The target is a Drosophila protein annotated as a single domain-containing protein. Its site is a surface built mostly of strands, with hydrophobic side chains, serines and exposed backbone, and the binder is a nanobody.

Target sequence: MHLLILFKLIAYFTLGLQAAEWVGIYYNEKYPGKCVISSELILNEGASIKDPTHECRQIVCGSHGSTIFQSCGIISGLPTTCRFGSFINMDLPYPHCCERTIICS

Starting nanobody: QVQLVESGGGLVQAGGSLRLSCAASGSISSVLFYGWYRQAPGKQRELVAVITRSGSTAYADSVEGRSTISSDNAKNTVYLQLSSLKPEDTAVYYCNADARNAANYNYNDDYWGQGTQVTVSS

Structure prediction before any mutation:
């Protein structure tokens, strides 16, 4: 019983982990060499930071306002009796801040 | 170190199409996203399109609806399909990669190819 559950959980974790990432263009001609994410979040080209407005997300500023956002991804493959709980340590750098507890019934 | 080699440029008539290719090699596992840029004579380099490793894309306004960026991760190659070409699309097209800096995760390094010339005749 426990060994089969553990084997299924391991298989689900190895198959279902996907990082969520997306890209946008945050160019503002008044701020050359910057990614202007918001009035309070302006990055230098070449900078990577942890998003201060999110639990665990990295923002990477490339050339001409090109910007990638990387979050903890959607993990599929948990048994239907399990769900993700709290973040274990949100103060860690991305991606290490992504680890969460798993709660099974 | 990431190396980028563009190909597929050339002379094409207005209204035509071209597919540009960018072959990536070296430490490509560190690449976060790729981009295509262009520089016309006497102008500053401008962004055309960007793509993440998972396939998320964004396009500059000047080319939206006339270009498609895509990737073949098995071949480590990024493509830019240009269609409905106009003489104002004449430029050197550059491939770019932004990669995580292994020594300092607060920074990313960018890498550029040598460029490929696209010339659109009227």
């Amino acid at each position: 019983m426990h060994l089969l559950i553990l084997f299924k959980l391991i298989a689900y974790f190895t198959l279902g982990l996907q990082a969520a990432e997306w890209v946008g263009i945050y160019y503002n001609e008044k701020y050359p060499g910057k990614c202007v994410i918001s009035s309070e979040l302006i990055l230098n080209e070449g900078a990577s930071i942890k998003d201060p407005t999110h639990e665990c997300r990295q923002i990477v500023c490339g050339s001409h306002g090109s910007t990638i956002f990387q979050s903890c991804g959607i993990i599929s493959g948990l048994p239907t009796t399990c769900r993700f709980g709290s973040f274990i340590n949100m103060d860690l750098p991305y991606p290490h801040c992504c680890e969460r507890t798993i709660i099974c019934s | 170190q990431v190396q980028l080699v563009e190909s597929g440029g050339g002379l094409v008539q207005a209204g035509g199409s071209l597919r540009l290719s960018c072959a990536a090699s070296g430490s490509i596992s560190s690449v976060l996203f790729y981009g295509w840029y262009r520089q016309a004579p006497g102008k500053q380099r401008e962004l055309v399109a960007v793509i993440t490793r998972s396939g998320s894309t964004a396009y500059a306004d000047s080319v939206e609806g006339r270009s498609t960026i895509s990737s073949d991760n098995a071949k480590n190659t990024v493509y830019l399909q240009l269609s409905s070409l106009k003489p104002e699309d004449t430029a050197v097209y550059y491939c770019n990669a932004d990669a995580r800096n292994a020594a300092n995760y607060n920074y990313n390094d960018d890498y550029w190819g040598q460029g490929t010339q696209v010339t659109v005749s009227s």

All structures and binding effects here are model predictions, so experiments might show something different. Residues are numbered sequentially along each chain, not by an antibody scheme.

At the start, the binder's CDR2 lies along target residues E21 to I25, and CDR1 touches target V60, S66 and I68. Framework residues meet target S63 and H64, while CDR3 pairs with the backbone of target G46 and S48. Each mutant is made from, and compared with, the best design so far, called the template. All edits are in the binder.

The first mutant is I28T+F33L, in CDR1. I28 has no lasting target contact, and F33 rests against target S66 and I68. The predicted effect is positive, and this becomes the template. T28 stays out of the interface, L33 keeps target I68, and binder L47 and V50 gain target H64 and S66 respectively, although some hydrogen bonds disappear elsewhere. A smaller residue at 33 may let its neighbours settle closer, but the edits are not tested separately.

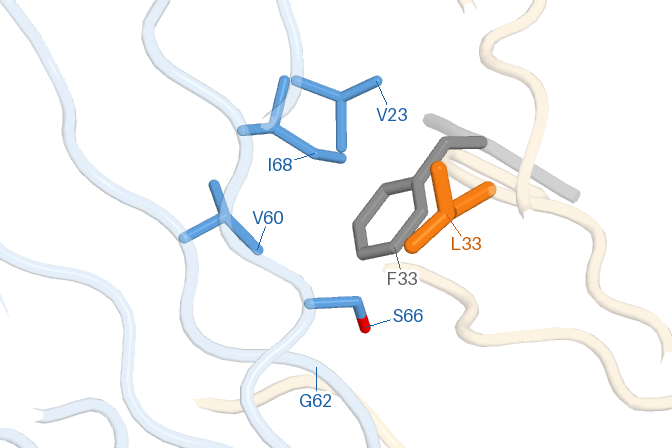
F33L, with the old side chain in gray, the new one in orange, and target residues including S66 and I68 in blue. Dashes in these pictures mark polar contacts in a single prediction; some don't hold up in repeat predictions, and the text doesn't count them.

N108Y replaces a CDR3 asparagine that hydrogen-bonds to the backbone of target G46 and C61. The modelled interaction gets weaker. Tyrosine keeps the G46 pairing and reaches target V60, but loses the C61 bond, suggesting that a compact polar group suits this spot better than a ring.

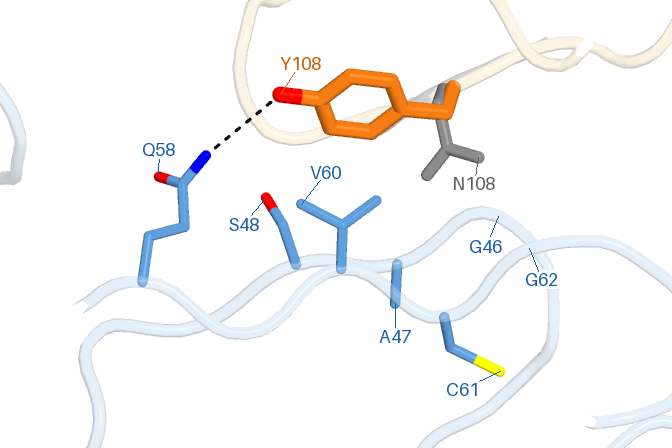
N108Y among target G46, S48, V60 and C61.

In S54Y+N106G, the serine only grazes target E21, while the asparagine pairs backbone to backbone with target S48. This mutant is predicted to bind more weakly. Y54 leans on E21 and G106 keeps the pairing, but CDR2 loses packing against target W22, G24 and S66. Crowding by tyrosine or added flexibility from glycine could be responsible.

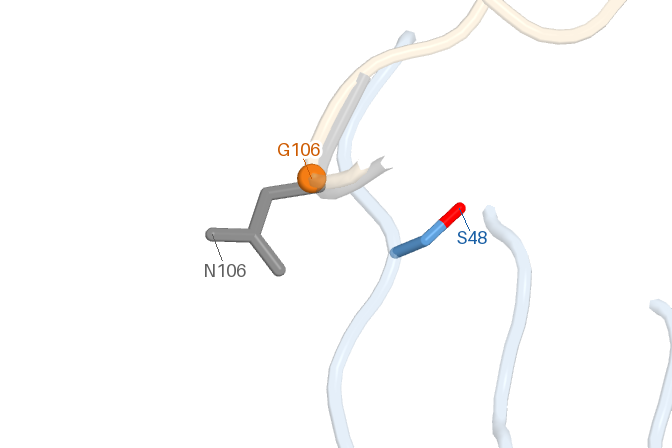
N106G beside target S48.

S54D+Y59E changes two CDR2 residues in marginal contact with target E21 and I25, respectively. The predicted effect is negative. D54 hydrogen-bonds to the E21 backbone but brings its negative charge near that glutamate, a plausible source of repulsion. E59 remains peripheral.

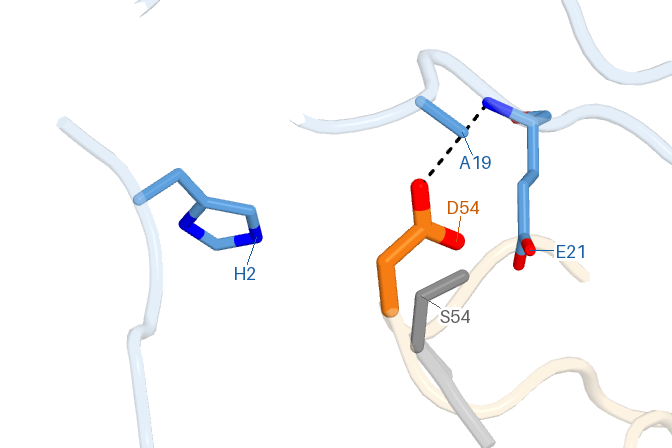
S54D with target H2, A19 and E21.

Next is T52I+Y105N+D110I. T52 sits against target E21, V23 and I68, Y105 brushes target S48 and Q58, and D110 lies near the like charge of target E45. The modelled interaction gets stronger, and all three edits enter the template. I52 adds target W22 to its contacts, I110 removes the charge conflict, and N105 makes no steady contact. Fuller hydrophobic packing and less repulsion probably outweigh the lost backbone bond between binder N106 and target S48, though the individual shares are unknown.

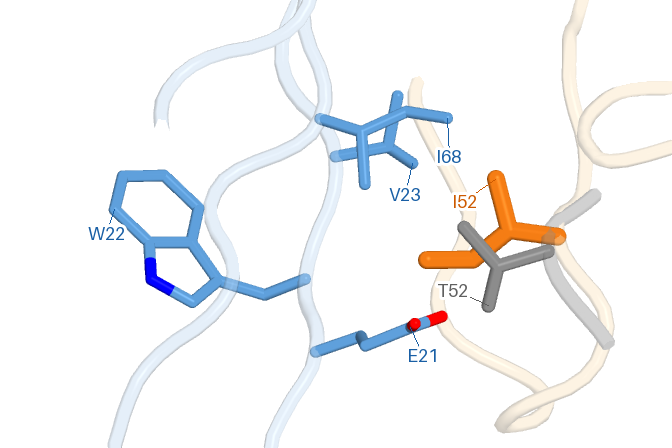
T52I against target E21, W22, V23 and I68.

L32P+L33V+S56P spans two loops. L32 skims target I68, L33 contacts target S66 and I68, and S56 touches target W22 while hydrogen-bonding to the target V23 backbone. The combination is predicted to be harmful. The binder shifts, V33 loses S66, and P56 lacks the V23 bond. Proline restricts the backbone, so distorted loops are a possible cause.

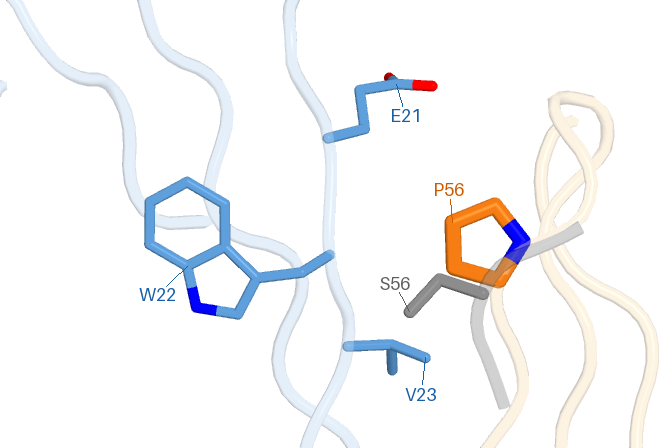
S56P alongside target E21, W22 and V23.

I52R+D98S+N106T replaces the isoleucine on target E21, W22, V23 and I68, an aspartate hydrogen-bonded to target S63, and an asparagine now only skirting target G46 and A47. The predicted effect is strongly negative. The binder can no longer be placed reliably, so there are no new contacts to interpret. A long, charged arginine on a largely hydrophobic patch is one suspect.

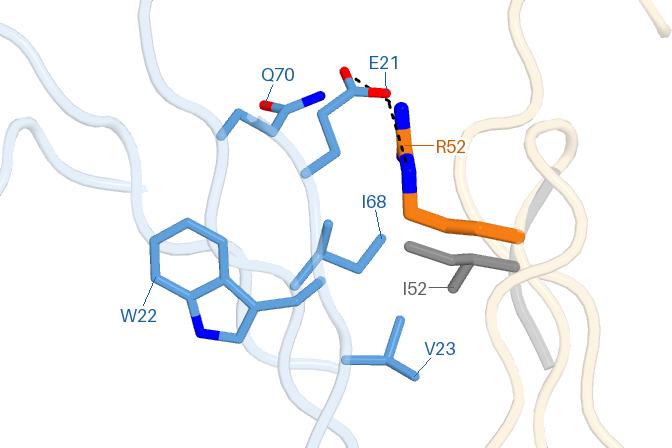
I52R with target E21, W22, V23, I68 and Q70.

In S56L+N108I, the serine contacts target W22 and the V23 backbone, while the asparagine, in this template, hardly reaches target G46. The pair is predicted to bind more weakly. I108 pairs with G46 and touches target V60, but L56 loses the V23 bond, and binder V50 and S54 also give up contacts. Leucine may be too bulky for CDR2 to lie flat.

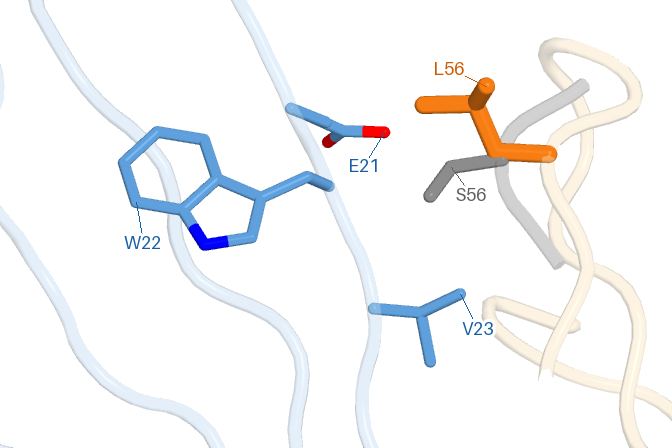
S56L next to target E21, W22 and V23.

I52F+S54H alters the isoleucine covering target E21 to V23 and I68, and a serine now bonded to the target E21 backbone. The modelled interaction gets much weaker. The binder moves: F52 trades E21 and W22 for target S66, H54 loses the bond, and binder L47, V50 and S56 lose packing. The rings probably need more room than this strand allows.

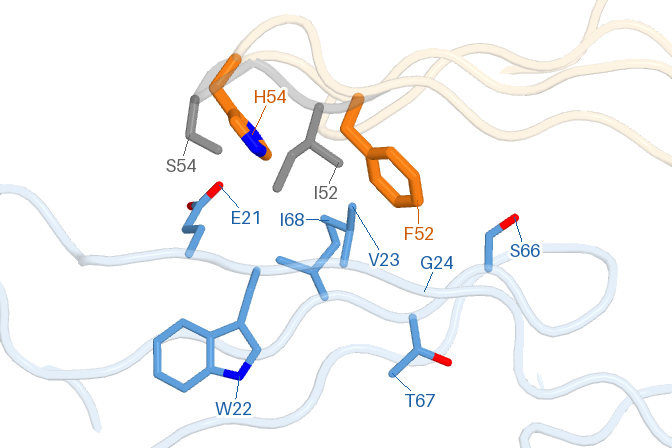
I52F+S54H with target E21, W22, V23, S66 and I68.

L32I+L33P+I52T edits three residues around target I68. L32 grazes it, L33 also contacts target S66, and I52 also covers target E21 to V23. The predicted effect is negative. In a shifted pose, I32 has no steady contact, P33 loses S66 and T52 loses target W22. This fits a preference for isoleucine at 52, though the proline could also account for it.

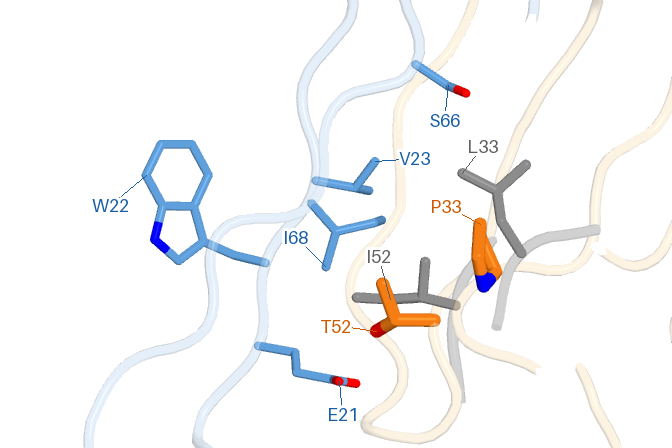
I52T and L33P near target W22, V23, S66 and I68.

D98L replaces the CDR3 aspartate that hydrogen-bonds to both the side chain and backbone of target S63. The mutant is predicted to bind more tightly and becomes the template. L98 lies against target G62, while binder Y37 gains packing on S63 and hydrogen bonds to the S63 backbone and target S66. Burying a carboxylate is costly, so leucine may cover this surface more cheaply while the tyrosine satisfies the polar groups.

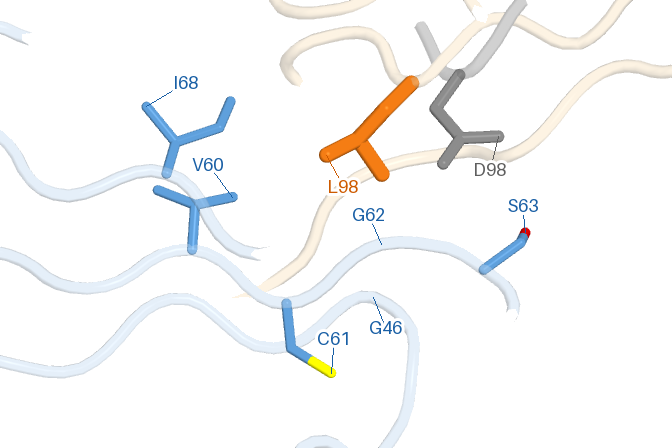
D98L beside target V60, G62 and S63.

V50S+N96Q changes a valine seated on target V23 and S66 and an asparagine bonded to target S63. Together the edits are predicted to be harmful. Q96 keeps its bond and S50 forms one to S66, but the V23 packing goes, and binder Y37 and L47 lose their S66 contacts. The new hydrogen bond seems a poor exchange for the valine's packing.

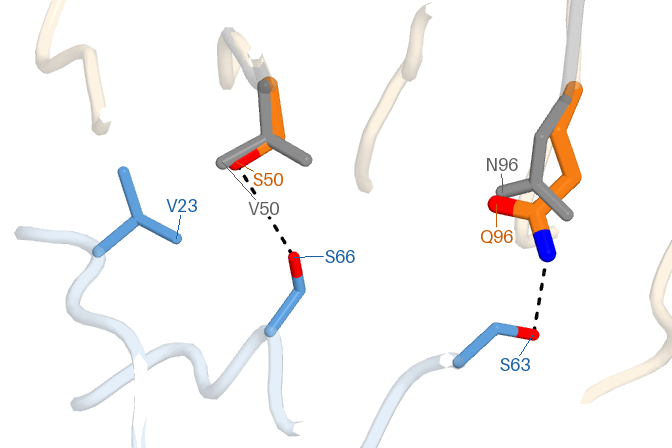
V50S+N96Q with target V23, S63 and S66.

In I52W+Y59T+N108A, I52 covers target E21 to V23 and I68, Y59 brushes target I25, and N108 now hydrogen-bonds to target G46 and S48. This mutant is predicted to bind far more weakly. W52 leaves E21 and W22 for target G24, I25 and the T67 backbone, and binder L47 loses I25 and target S66. T59 has no lasting contact, and A108 keeps the backbone pairing but lacks the other bonds. An oversized residue at 52 may again be displacing its neighbours.

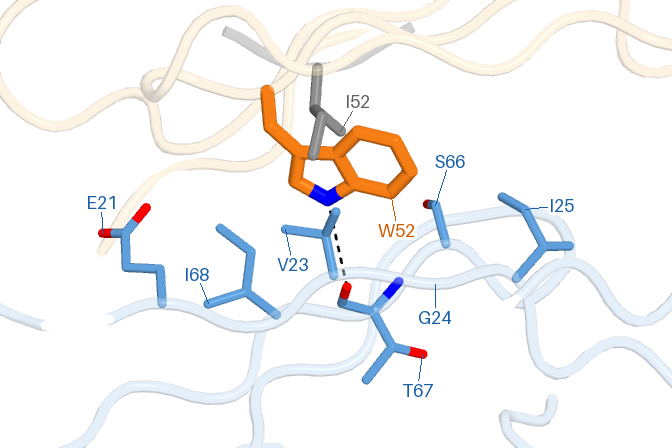
I52W among target V23, G24, I25, T67 and I68.

I52V+A58S+N108R revisits the same isoleucine and asparagine, along with an alanine lying on target V23, G24 and I25. The modelled interaction gets weaker. S58 keeps those contacts, but V52 reaches only target V23 and I68. R108 touches target G46 and V60 without hydrogen bonds, and binder N106 unpairs from target S48. Either thinner packing or lost strand pairing could explain it.

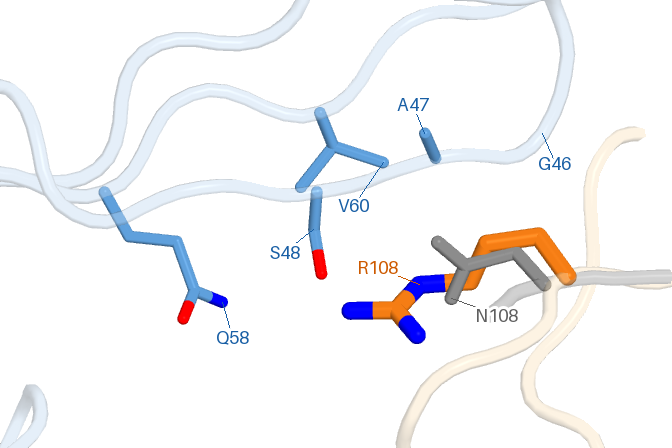
N108R with target G46, S48 and V60.

L32M swaps a leucine at the fringe of target V60 and I68. The edit is predicted to be harmless but brings no gain, so the template stays. Methionine merely brushes those residues and target Q70, consistent with a peripheral position.

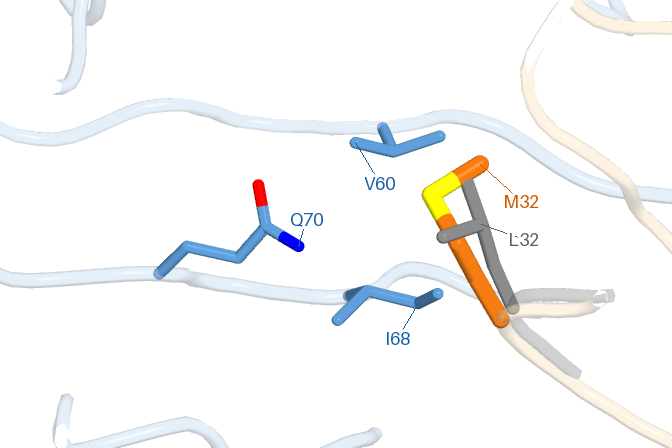
L32M near target V60, I68 and Q70.

In S54T+S56G+T57S, the serines bond to the backbone of target E21 and V23, respectively, S56 also touches target W22, and T57 grazes V23. Predicted binding is essentially unchanged, and the template is kept. Both hydrogen bonds vanish, and G56 and S57 only skim V23. These bonds may add little, perhaps because water can replace them.

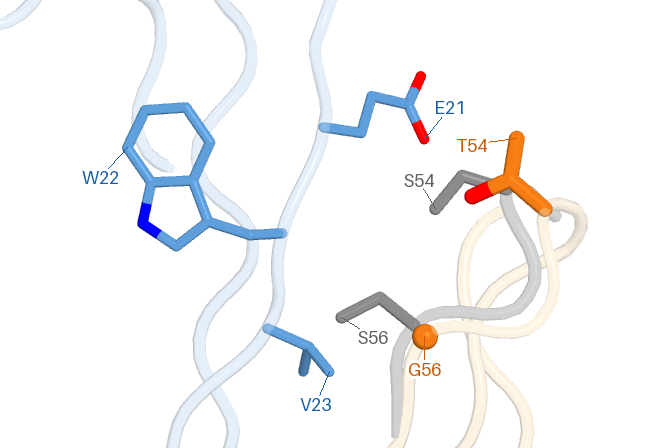
S56G and S54T alongside target E21, W22 and V23.

T57Y enlarges a residue in faint contact with target V23. The predicted effect is neutral, and the edit is not kept. Y57 remains marginal and binder A58 loses its V23 contact; the ring probably points away from the interface.

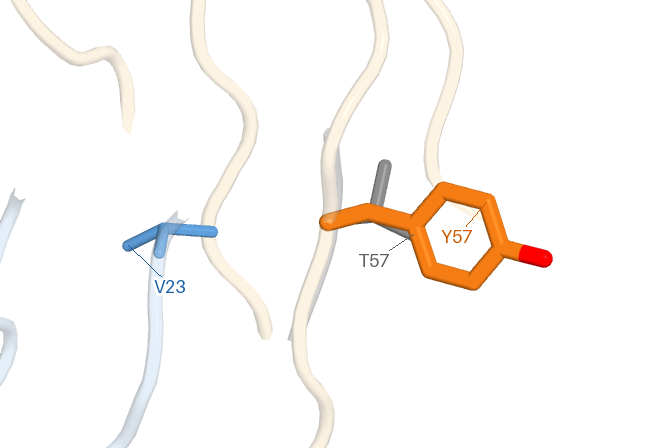
T57Y beside target V23.

N106Q lengthens the residue paired with the backbone of target S48. The modelled interaction stays about the same, as does the template. Glutamine keeps the pairing, presumably because it involves only main-chain atoms.

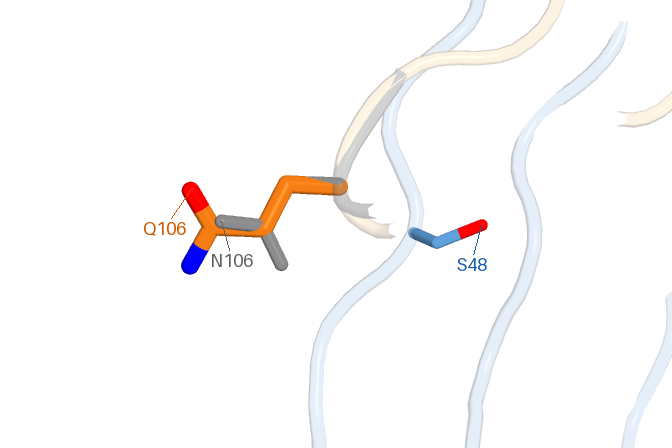
N106Q next to target S48.

The best design is I28T+F33L+T52I+D98L+Y105N+D110I. It is predicted to bind far more tightly than the starting nanobody, through a confidently modelled interface.

Final nanobody: QVQLVESGGGLVQAGGSLRLSCAASGSTSSVLLYGWYRQAPGKQRELVAVIIRSGSTAYADSVEGRSTISSDNAKNTVYLQLSSLKPEDTAVYYCNALARNAANNNYNDIYWGQGTQVTVSS

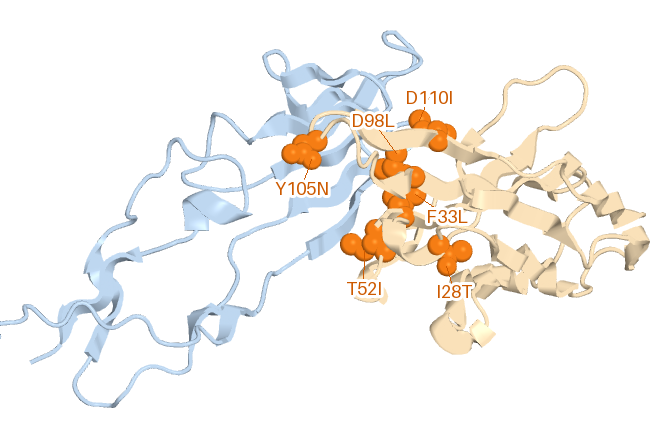
The final complex, with the target in pale blue, the binder in pale orange, and side chains that differ from the start as orange spheres.

The predictions favor medium-sized aliphatic side chains over the target's W22, V23 and I68 patch: binder I52, flanked by V50 and L33, with L47 and A58 extending the cover to target I25. They also favor uncharged residues at binder 98 and 110, facing target G62 and E45. Of the retained edits, only D98L is tested alone. Polar contacts come from binder Y37 and N96 around target S63 and S66, and from binder 106 and 108 pairing with the target S48 and G46 backbone, with asparagine preferred at 108.

Binder positions 32, 57 and 106 tolerate some change, and 54 and 56 accept other small residues. Judging mostly from combined edits, the predictions disfavor prolines in the contacting CDR1 and CDR2 positions, bulk at 54 or 56, serine at 50, and acidic residues near target E21 or E45. The largest predicted losses all come in mutants with arginine or an aromatic ring at binder 52.